The target is the killer suppression protein HigA.

Target sequence: MDITFGTNRLEKLANDYRRCQKEMGQNRAMLYNKRLGDLRNAHTLEDVRHLPGHYHELTGDRKGQWACDLDQPYRLIFVPHQMPIPTDEDGKYIWLEITGVEVIEITDYHGK

Starting antibody Fv, with heavy (HC) and light (LC) chains each numbered sequentially: VH: QITLKESGPTLVKPTQTLTLTCTFSGFSLSTSGTLLSWIRQPPGKALEWLASINSVDHKYYNPSLKSRLTVTKDTSKNQVVLTMTNMDPVDTATYYCARLPNSDDRYWGQGTLVTVSS VL: DIQMTQSPSSLSTSVGDRVTITCRASQDISDYLAWYQQKPGKAPKLLIYDATSLKSGVASRFSGSGSGTDFTFTISSLQPEDVATYFCQQLYEFPWTFGQGTKLEIK

Predicted structure:
Amino acid sequence: MDITFGTNRLEKLANDYRRCQKEMGQNRAMLYNKRLGDLRNAHTLEDVRHLPGHYHELTGDRKGQWACDLDQPYRLIFVPHQMPIPTDEDGKYIWLEITGVEVIEITDYHGK
Amino acid sequence: QITLKESGPTLVKPTQTLTLTCTFSGFSLSTSGTLLSWIRQPPGKALEWLASINSVDHKYYNPSLKSRLTVTKDTSKNQVVLTMTNMDPVDTATYYCARLPNSDDRYWGQGTLVTVSS
Amino acid sequence: DIQMTQSPSSLSTSVGDRVTITCRASQDISDYLAWYQQKPGKAPKLLIYDATSLKSGVASRFSGSGSGTDFTFTISSLQPEDVATYFCQQLYEFPWTFGQGTKLEIK
């Protein structure tokens, strides 16, 4: 899939592995790079569900977002990036037709 | 040439809702990695980031103000709109629209002073 | 939230003098720091990005240094047109935060 970045920092970390290691540590940097590679190689957003890294849709306040695991407790958060975003007759996103994502956060989503 | 311009009311009464429009040219908000931000500056005080919106309609809000803020975009009009509810005299500030972050390619509107007073 | 502590809050000095302003971040922000100049009634003007990189078209007397938590902004030889408020901004994480500013005046 096509990958874009919601912030300049996320893009710099994706494009400079030494910077990523220095700022996030070796394990998180390796997982970030691996998850981006897997996302880049997936055909559609639905296809990521079966990849290693616990890819899943988020609910509640983050409905429409997706997560996958980095090193505990960190998660990589991403969203569909396609203009227009494919929707069904009820206005729900059609994951099978989504071929681009934007990476928006690296966060401790489960800080509760 | 990249330009941004804030427009909206300059005087708002306490409890009213402020709506500000940023009209921009020279770039498209539908372009990947583009982020448009609202930032305010009370007279004589530090700048405060309010909200940002990106090319995929993902929105970032200052947690201290999140319940009062809504940011939206109209890509066909090259506009971003900020709505801020329950205005108070402490919200008197110059409100800026800005394209941030990018390396050295950061652009600010001229700003608009919004006064909140009876 | 990352606090940006800037010092001094004001500075009065002479034309030709070296000016030094500092920002301290409450946590490591690597090099995700910008320096701005703001004149009364005007929007901020970017001078330095990524802590040390001079923006194109900005005079070479302006410079930035530092990484991590401690950052310095320098004017090598103060000019009359440099009278303004200067402030830093961190762009490491949301909410983006700003230093309170340093008002620079000429004696």

All structures, and all verdicts on whether binding rises, falls or holds, are computed rather than measured.

The first step, HC V56E + Y60F, is predicted to weaken binding greatly. In the starting design, HC Val56 rests against target His81 and Glu102, while HC Tyr60 only grazes the surface. The variant cannot be placed reliably. Repulsion between the new glutamate and target Glu102 is a plausible cause, though neither substitution is tested alone.

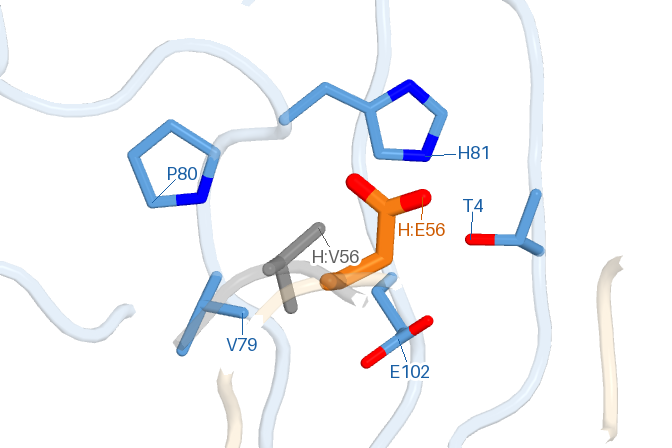
HC V56E near target His81 and Glu102, with the old side chain gray, the new one orange and target residues blue. Each close-up shows one of several predicted models, with close polar atoms joined by dashes; the text goes by what most predictions agree on, which may be fewer bonds.

With HC N54R + Y60Q, predicted affinity is about the same. HC position 54 trades a hydrogen bond to target Glu102 for one to the Gly6 backbone, plus packing against Gly6 and Ile104. HC Gln60 makes no lasting contact. Gains and losses may cancel, and the starting design remains the current lead.

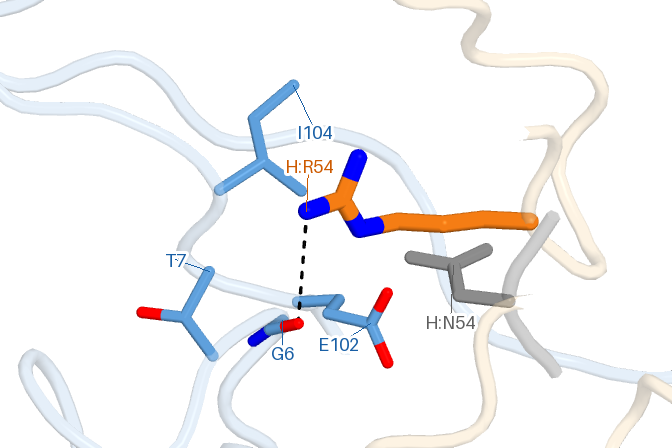
HC N54R with target Gly6, Glu102 and Ile104.

HC V56S + LC Y92F also leaves predicted binding essentially unchanged and is not kept. HC Ser56 still meets target His81 and Glu102 and adds a hydrogen bond to the latter. LC Phe92 stays against target Arg9 but lacks the hydroxyl to hydrogen-bond with it.

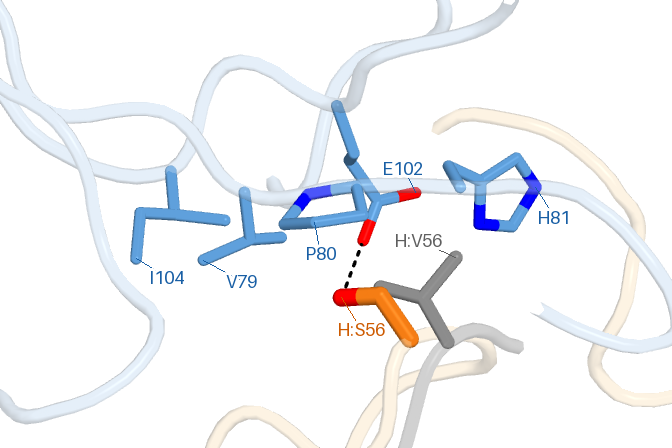
HC V56S beside target His81 and Glu102.

LC D31N is predicted to diminish binding sharply. LC Asp31 forms a salt bridge with target Arg19, despite lying near the like-charged Glu23. Asparagine is similar in size but neutral, and it yields no dependable model of the complex, suggesting that the attraction outweighs the repulsion.

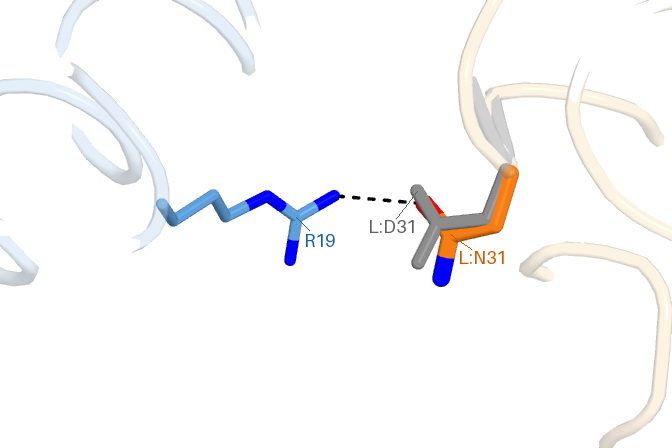
LC D31N with target Arg19.

For HC V56I + LC Y32F, predicted affinity is much lower. LC Tyr32 lies against target Arg9, Lys12 and Glu23 and hydrogen-bonds to Arg19 and Glu23. Removing its hydroxyl could be costly, but so could enlarging HC Val56, and the variant's placement is too uncertain to tell.

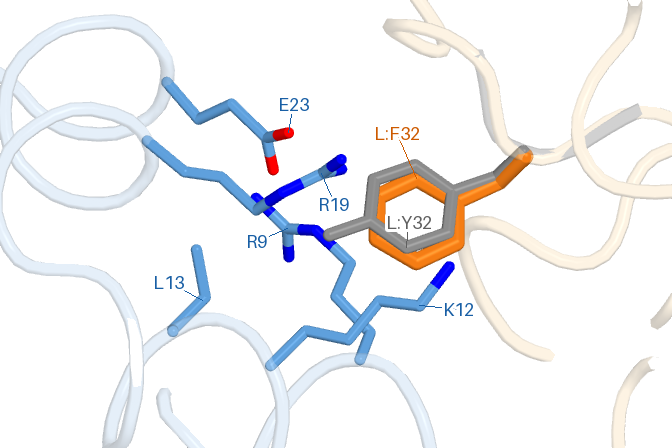
LC Y32F overlaid on the earlier pose, among target Arg9, Lys12, Arg19 and Glu23.

HC L35R + P101R is predicted to strengthen binding and becomes the current lead. HC Leu35 hardly reaches target Gly6, whereas the longer arginine donates hydrogen bonds to the backbone of Phe5 and Gly6. HC Arg101 brushes target Asn8, where proline had no stable contact. Elsewhere, HC Tyr60 gains a hydrogen bond to target Glu102, and HC Ser32 leaves target Thr4. The backbone bonds are an appealing explanation, but the two substitutions are not separated.

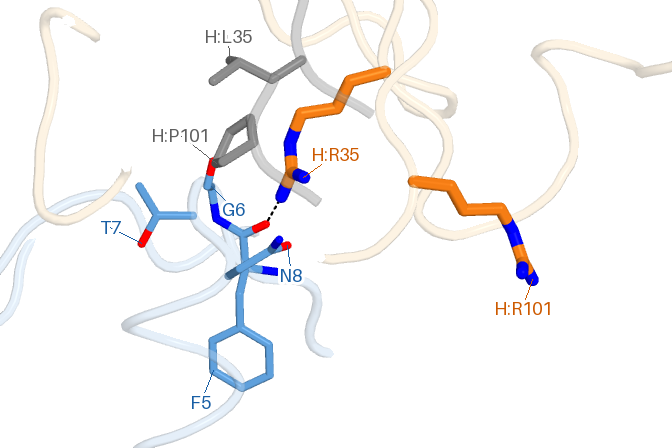
HC L35R + P101R with target Phe5, Gly6, Thr7 and Asn8.

The next step, HC V56L + LC Y92E, gives far lower predicted affinity. HC Val56 had touched target His81, and LC Tyr92 had packed against and hydrogen-bonded to target Arg9. Glutamate might seem a natural partner for arginine, yet no trustworthy binding arrangement emerges. The lost ring or the bulkier leucine could be responsible.

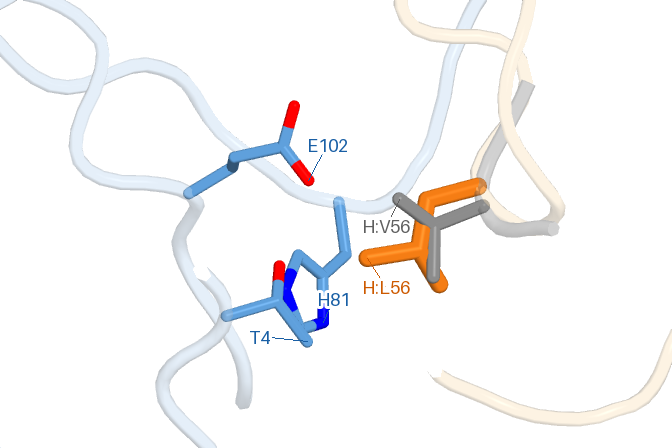
HC V56L overlaid on the earlier pose, near target Thr4, His81 and Glu102.

HC Y60H + LC W96Y is predicted to boost binding, and both substitutions are carried forward. HC His60 gives up tyrosine's contacts with target Glu102 and Ile104, and HC His58 takes over the hydrogen bond to Glu102. LC position 96 exchanges packing against target Thr7 for a hydrogen bond to Asn8, which HC Arg35 now also engages. LC Tyr32 loses its bond to target Arg19. A substitution can thus rearrange contacts well beyond its own.

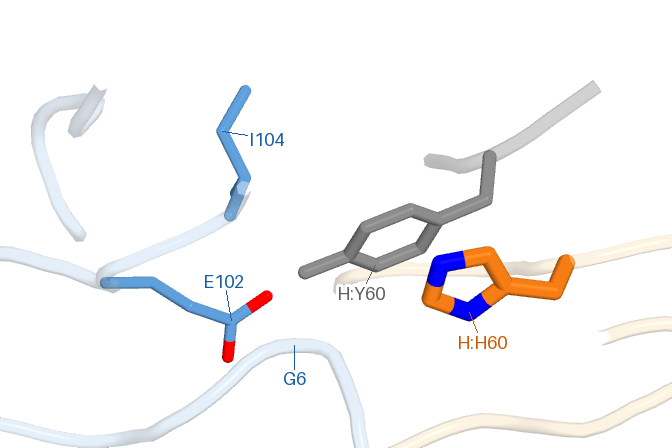
HC Y60H with target Gly6, Glu102 and Ile104.

Predicted affinity is much lower with HC L100P + LC S30I. Isoleucine can only lean on target Glu23, to which LC Ser30 had hydrogen-bonded, and proline loses HC Leu100's faint contact with target Asn8. The binder shifts, breaking the HC His58 bond to target Glu102 and a salt bridge from HC Arg101 to target Glu11. Proline may distort the CDR-H3 loop, although its effect is not isolated.

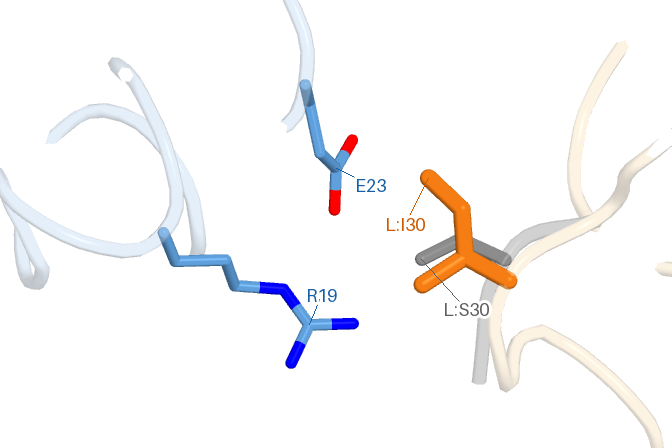
LC S30I near target Arg19 and Glu23.

HC R35K + N102Q is predicted to weaken binding severely. HC Lys35 keeps the bond to the target Phe5 backbone but not the one to Asn8. HC Gln102 moves from the backbone of target Asn8 to that of Lys12, and LC Tyr96 also lets go of Asn8. Both substitutions are conservative, yet together they undo three hydrogen bonds to one target residue, which probably explains the drop.

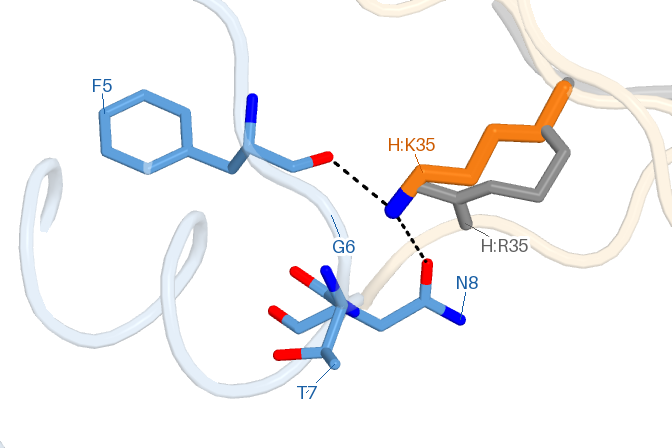
HC R35K with target Phe5, Gly6 and Asn8.

LC Y96W, restoring the original tryptophan, gives higher predicted affinity and becomes the current lead. Tyrosine's hydrogen bond to target Asn8 gives way to a glancing touch, so the contacts do not explain the gain. This design differs from the HC L35R + P101R variant only by HC Y60H, which assigns the earlier improvement to the histidine.

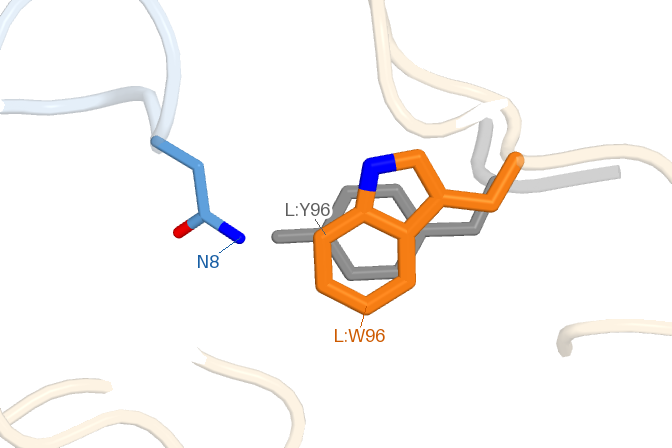
LC Y96W beside target Asn8.

HC H60Y + LC F94A is predicted to diminish binding. HC Tyr60 reclaims target Glu102 and Ile104, while HC His58 loses its hold on Glu102. LC Ala94 cannot reach target Thr7 as phenylalanine did, and the HC Leu100 backbone loses a hydrogen bond to target Asn8. Regained bonds from LC Tyr32 to target Arg19 and from LC Tyr92 to target Arg9 apparently do not compensate.

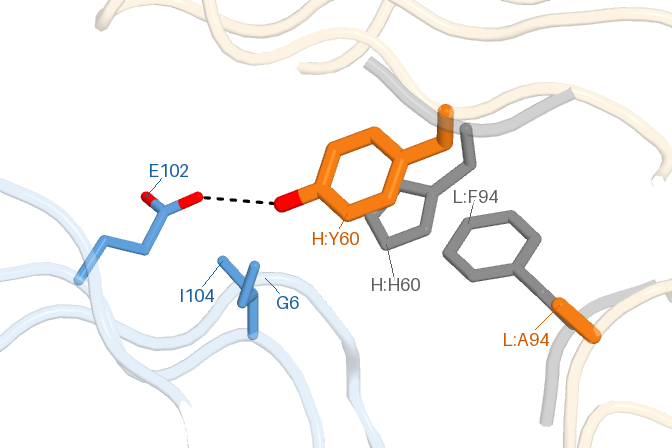
HC H60Y + LC F94A, with the old binder overlaid on the new pose and target Gly6, Glu102 and Ile104 drawn.

With HC V56S alone, predicted affinity is far lower. Serine touches target His81 just as valine does, and HC His58 even gains contact with target Ile104, so the contacts offer no clear reason. The same substitution was tolerated alongside LC Y92F in the starting design, suggesting that its effect depends on the surrounding sequence.

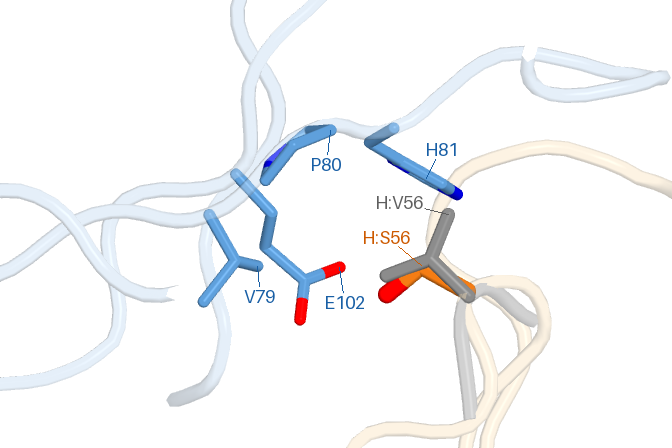
HC V56S near target His81 and Glu102, with the old binder overlaid on the new pose.

HC L100N + LC S30D is predicted to weaken binding greatly. In the current lead, the HC Leu100 backbone bonds to target Asn8, and LC Ser30 sits at the edge of target Glu23. The variant has no reliable placement. Aspartate may repel Glu23, or the polar asparagine may unsettle its loop.

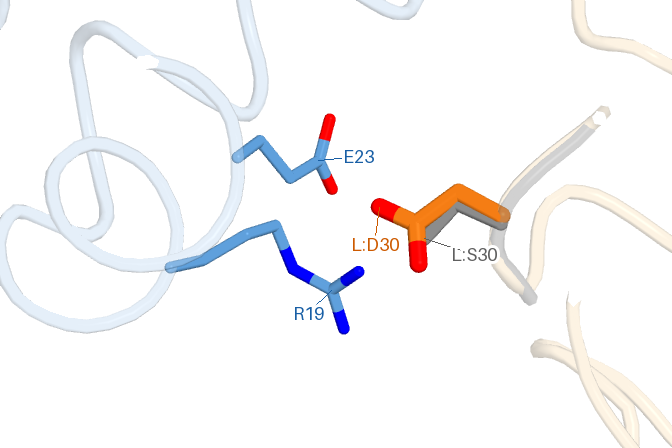
LC S30D overlaid on the earlier pose, near target Arg19 and Glu23.

For LC S30D + F94A, predicted affinity is again much lower. LC Asp30 gains a salt bridge to target Lys22 but brings negative charge close to Glu23, and alanine forfeits the contact with target Thr7. The binder moves, costing HC Arg35 its bonds to target Phe5 and Asn8, and HC His58 its bond to target Glu102. One new salt bridge appears to be a poor exchange for these.

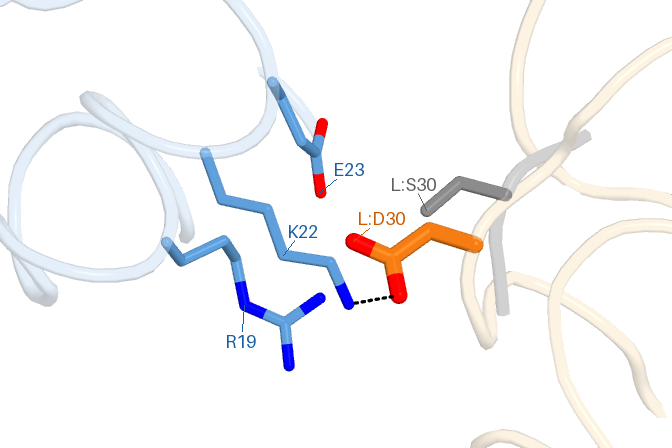
LC S30D with target Arg19, Lys22 and Glu23.

LC Y92R is predicted to diminish binding. Both side chains lie against target Arg9, but arginine sets one positive charge beside another, so repulsion is the likely cost.

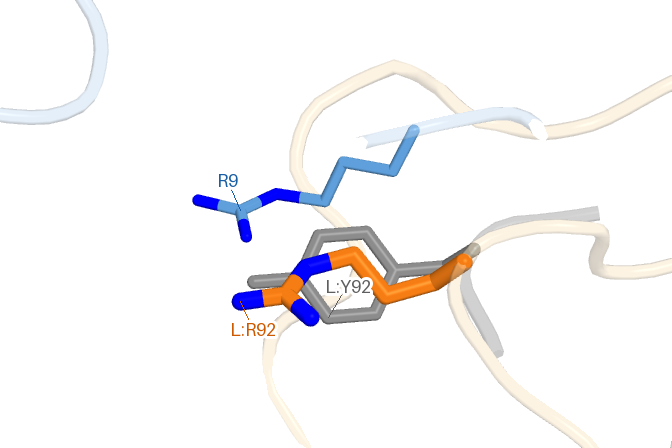
LC Y92R beside target Arg9.

With HC N102T + LC Y32W, predicted affinity is far lower. HC Thr102 still touches target Asn8 but loses asparagine's bond to its backbone and the contact with Lys12. LC Trp32 keeps the hydrogen bond to target Glu23 and spreads over Asn8, Arg9, Lys12 and Arg19, while LC Asp50 gains a salt bridge to target Arg19. The lost backbone bond or the larger ring may outweigh these additions.

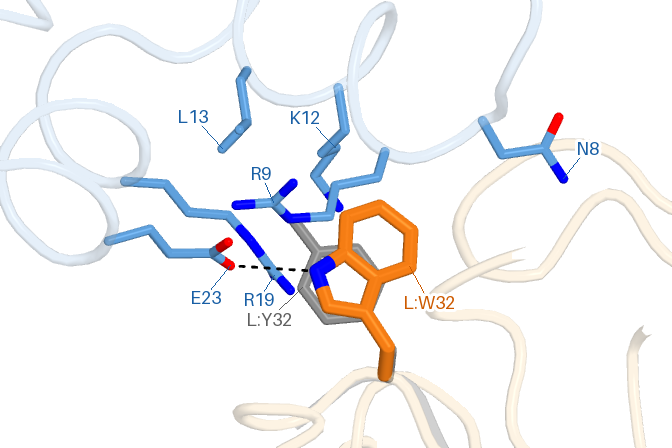
LC Y32W among target Asn8, Arg9, Lys12, Arg19 and Glu23.

The best design overall carries HC L35R + Y60H + P101R, and its predicted affinity is far higher than that of the start, with a confidently modelled interface.

Final sequence: VH: QITLKESGPTLVKPTQTLTLTCTFSGFSLSTSGTRLSWIRQPPGKALEWLASINSVDHKHYNPSLKSRLTVTKDTSKNQVVLTMTNMDPVDTATYYCARLRNSDDRYWGQGTLVTVSS VL: DIQMTQSPSSLSTSVGDRVTITCRASQDISDYLAWYQQKPGKAPKLLIYDATSLKSGVASRFSGSGSGTDFTFTISSLQPEDVATYFCQQLYEFPWTFGQGTKLEIK

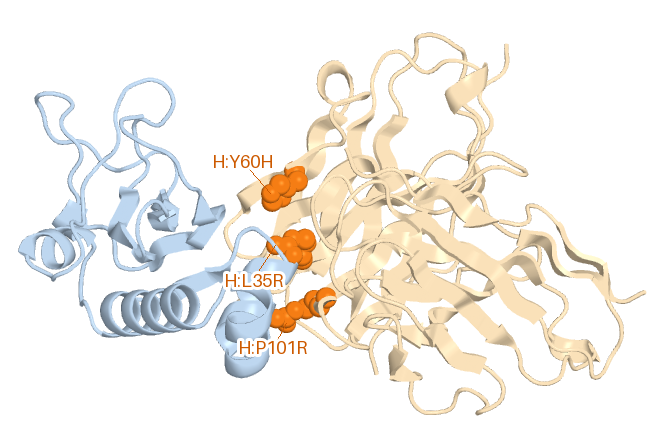
The final complex, with the target pale blue, the binder pale orange and the HC L35R + Y60H + P101R side chains as orange spheres.

Against HigA, the predictions favor a hydrogen-bond network around target Phe5, Gly6 and Asn8, supplied by a long, multiple donor in HC Arg35, the short amide of HC Asn102 and the backbone of HC Leu100. They also favor complementary charges: HC Arg101 opposite target Glu11, LC Asp31 opposite target Arg19, and LC Asp50 opposite target Lys12. Target Glu102 is well served by polar HC Asn54 and His58, with histidine rather than tyrosine at HC position 60. Packing comes from compact HC Val56 against target His81 and from three aromatics: LC Tyr32 against target Arg9, Lys12 and Glu23, LC Tyr92 against target Arg9, and LC Phe94 against target Thr7.

The predictions disfavor neutralizing LC Asp31, placing a positive charge beside target Arg9, and shrinking HC Val56 to serine in the final design. Paired substitutions also caution, less decisively, against adding acids near target Glu23 or Glu102, replacing LC Tyr32 or Phe94, and disturbing the residues that hold target Asn8.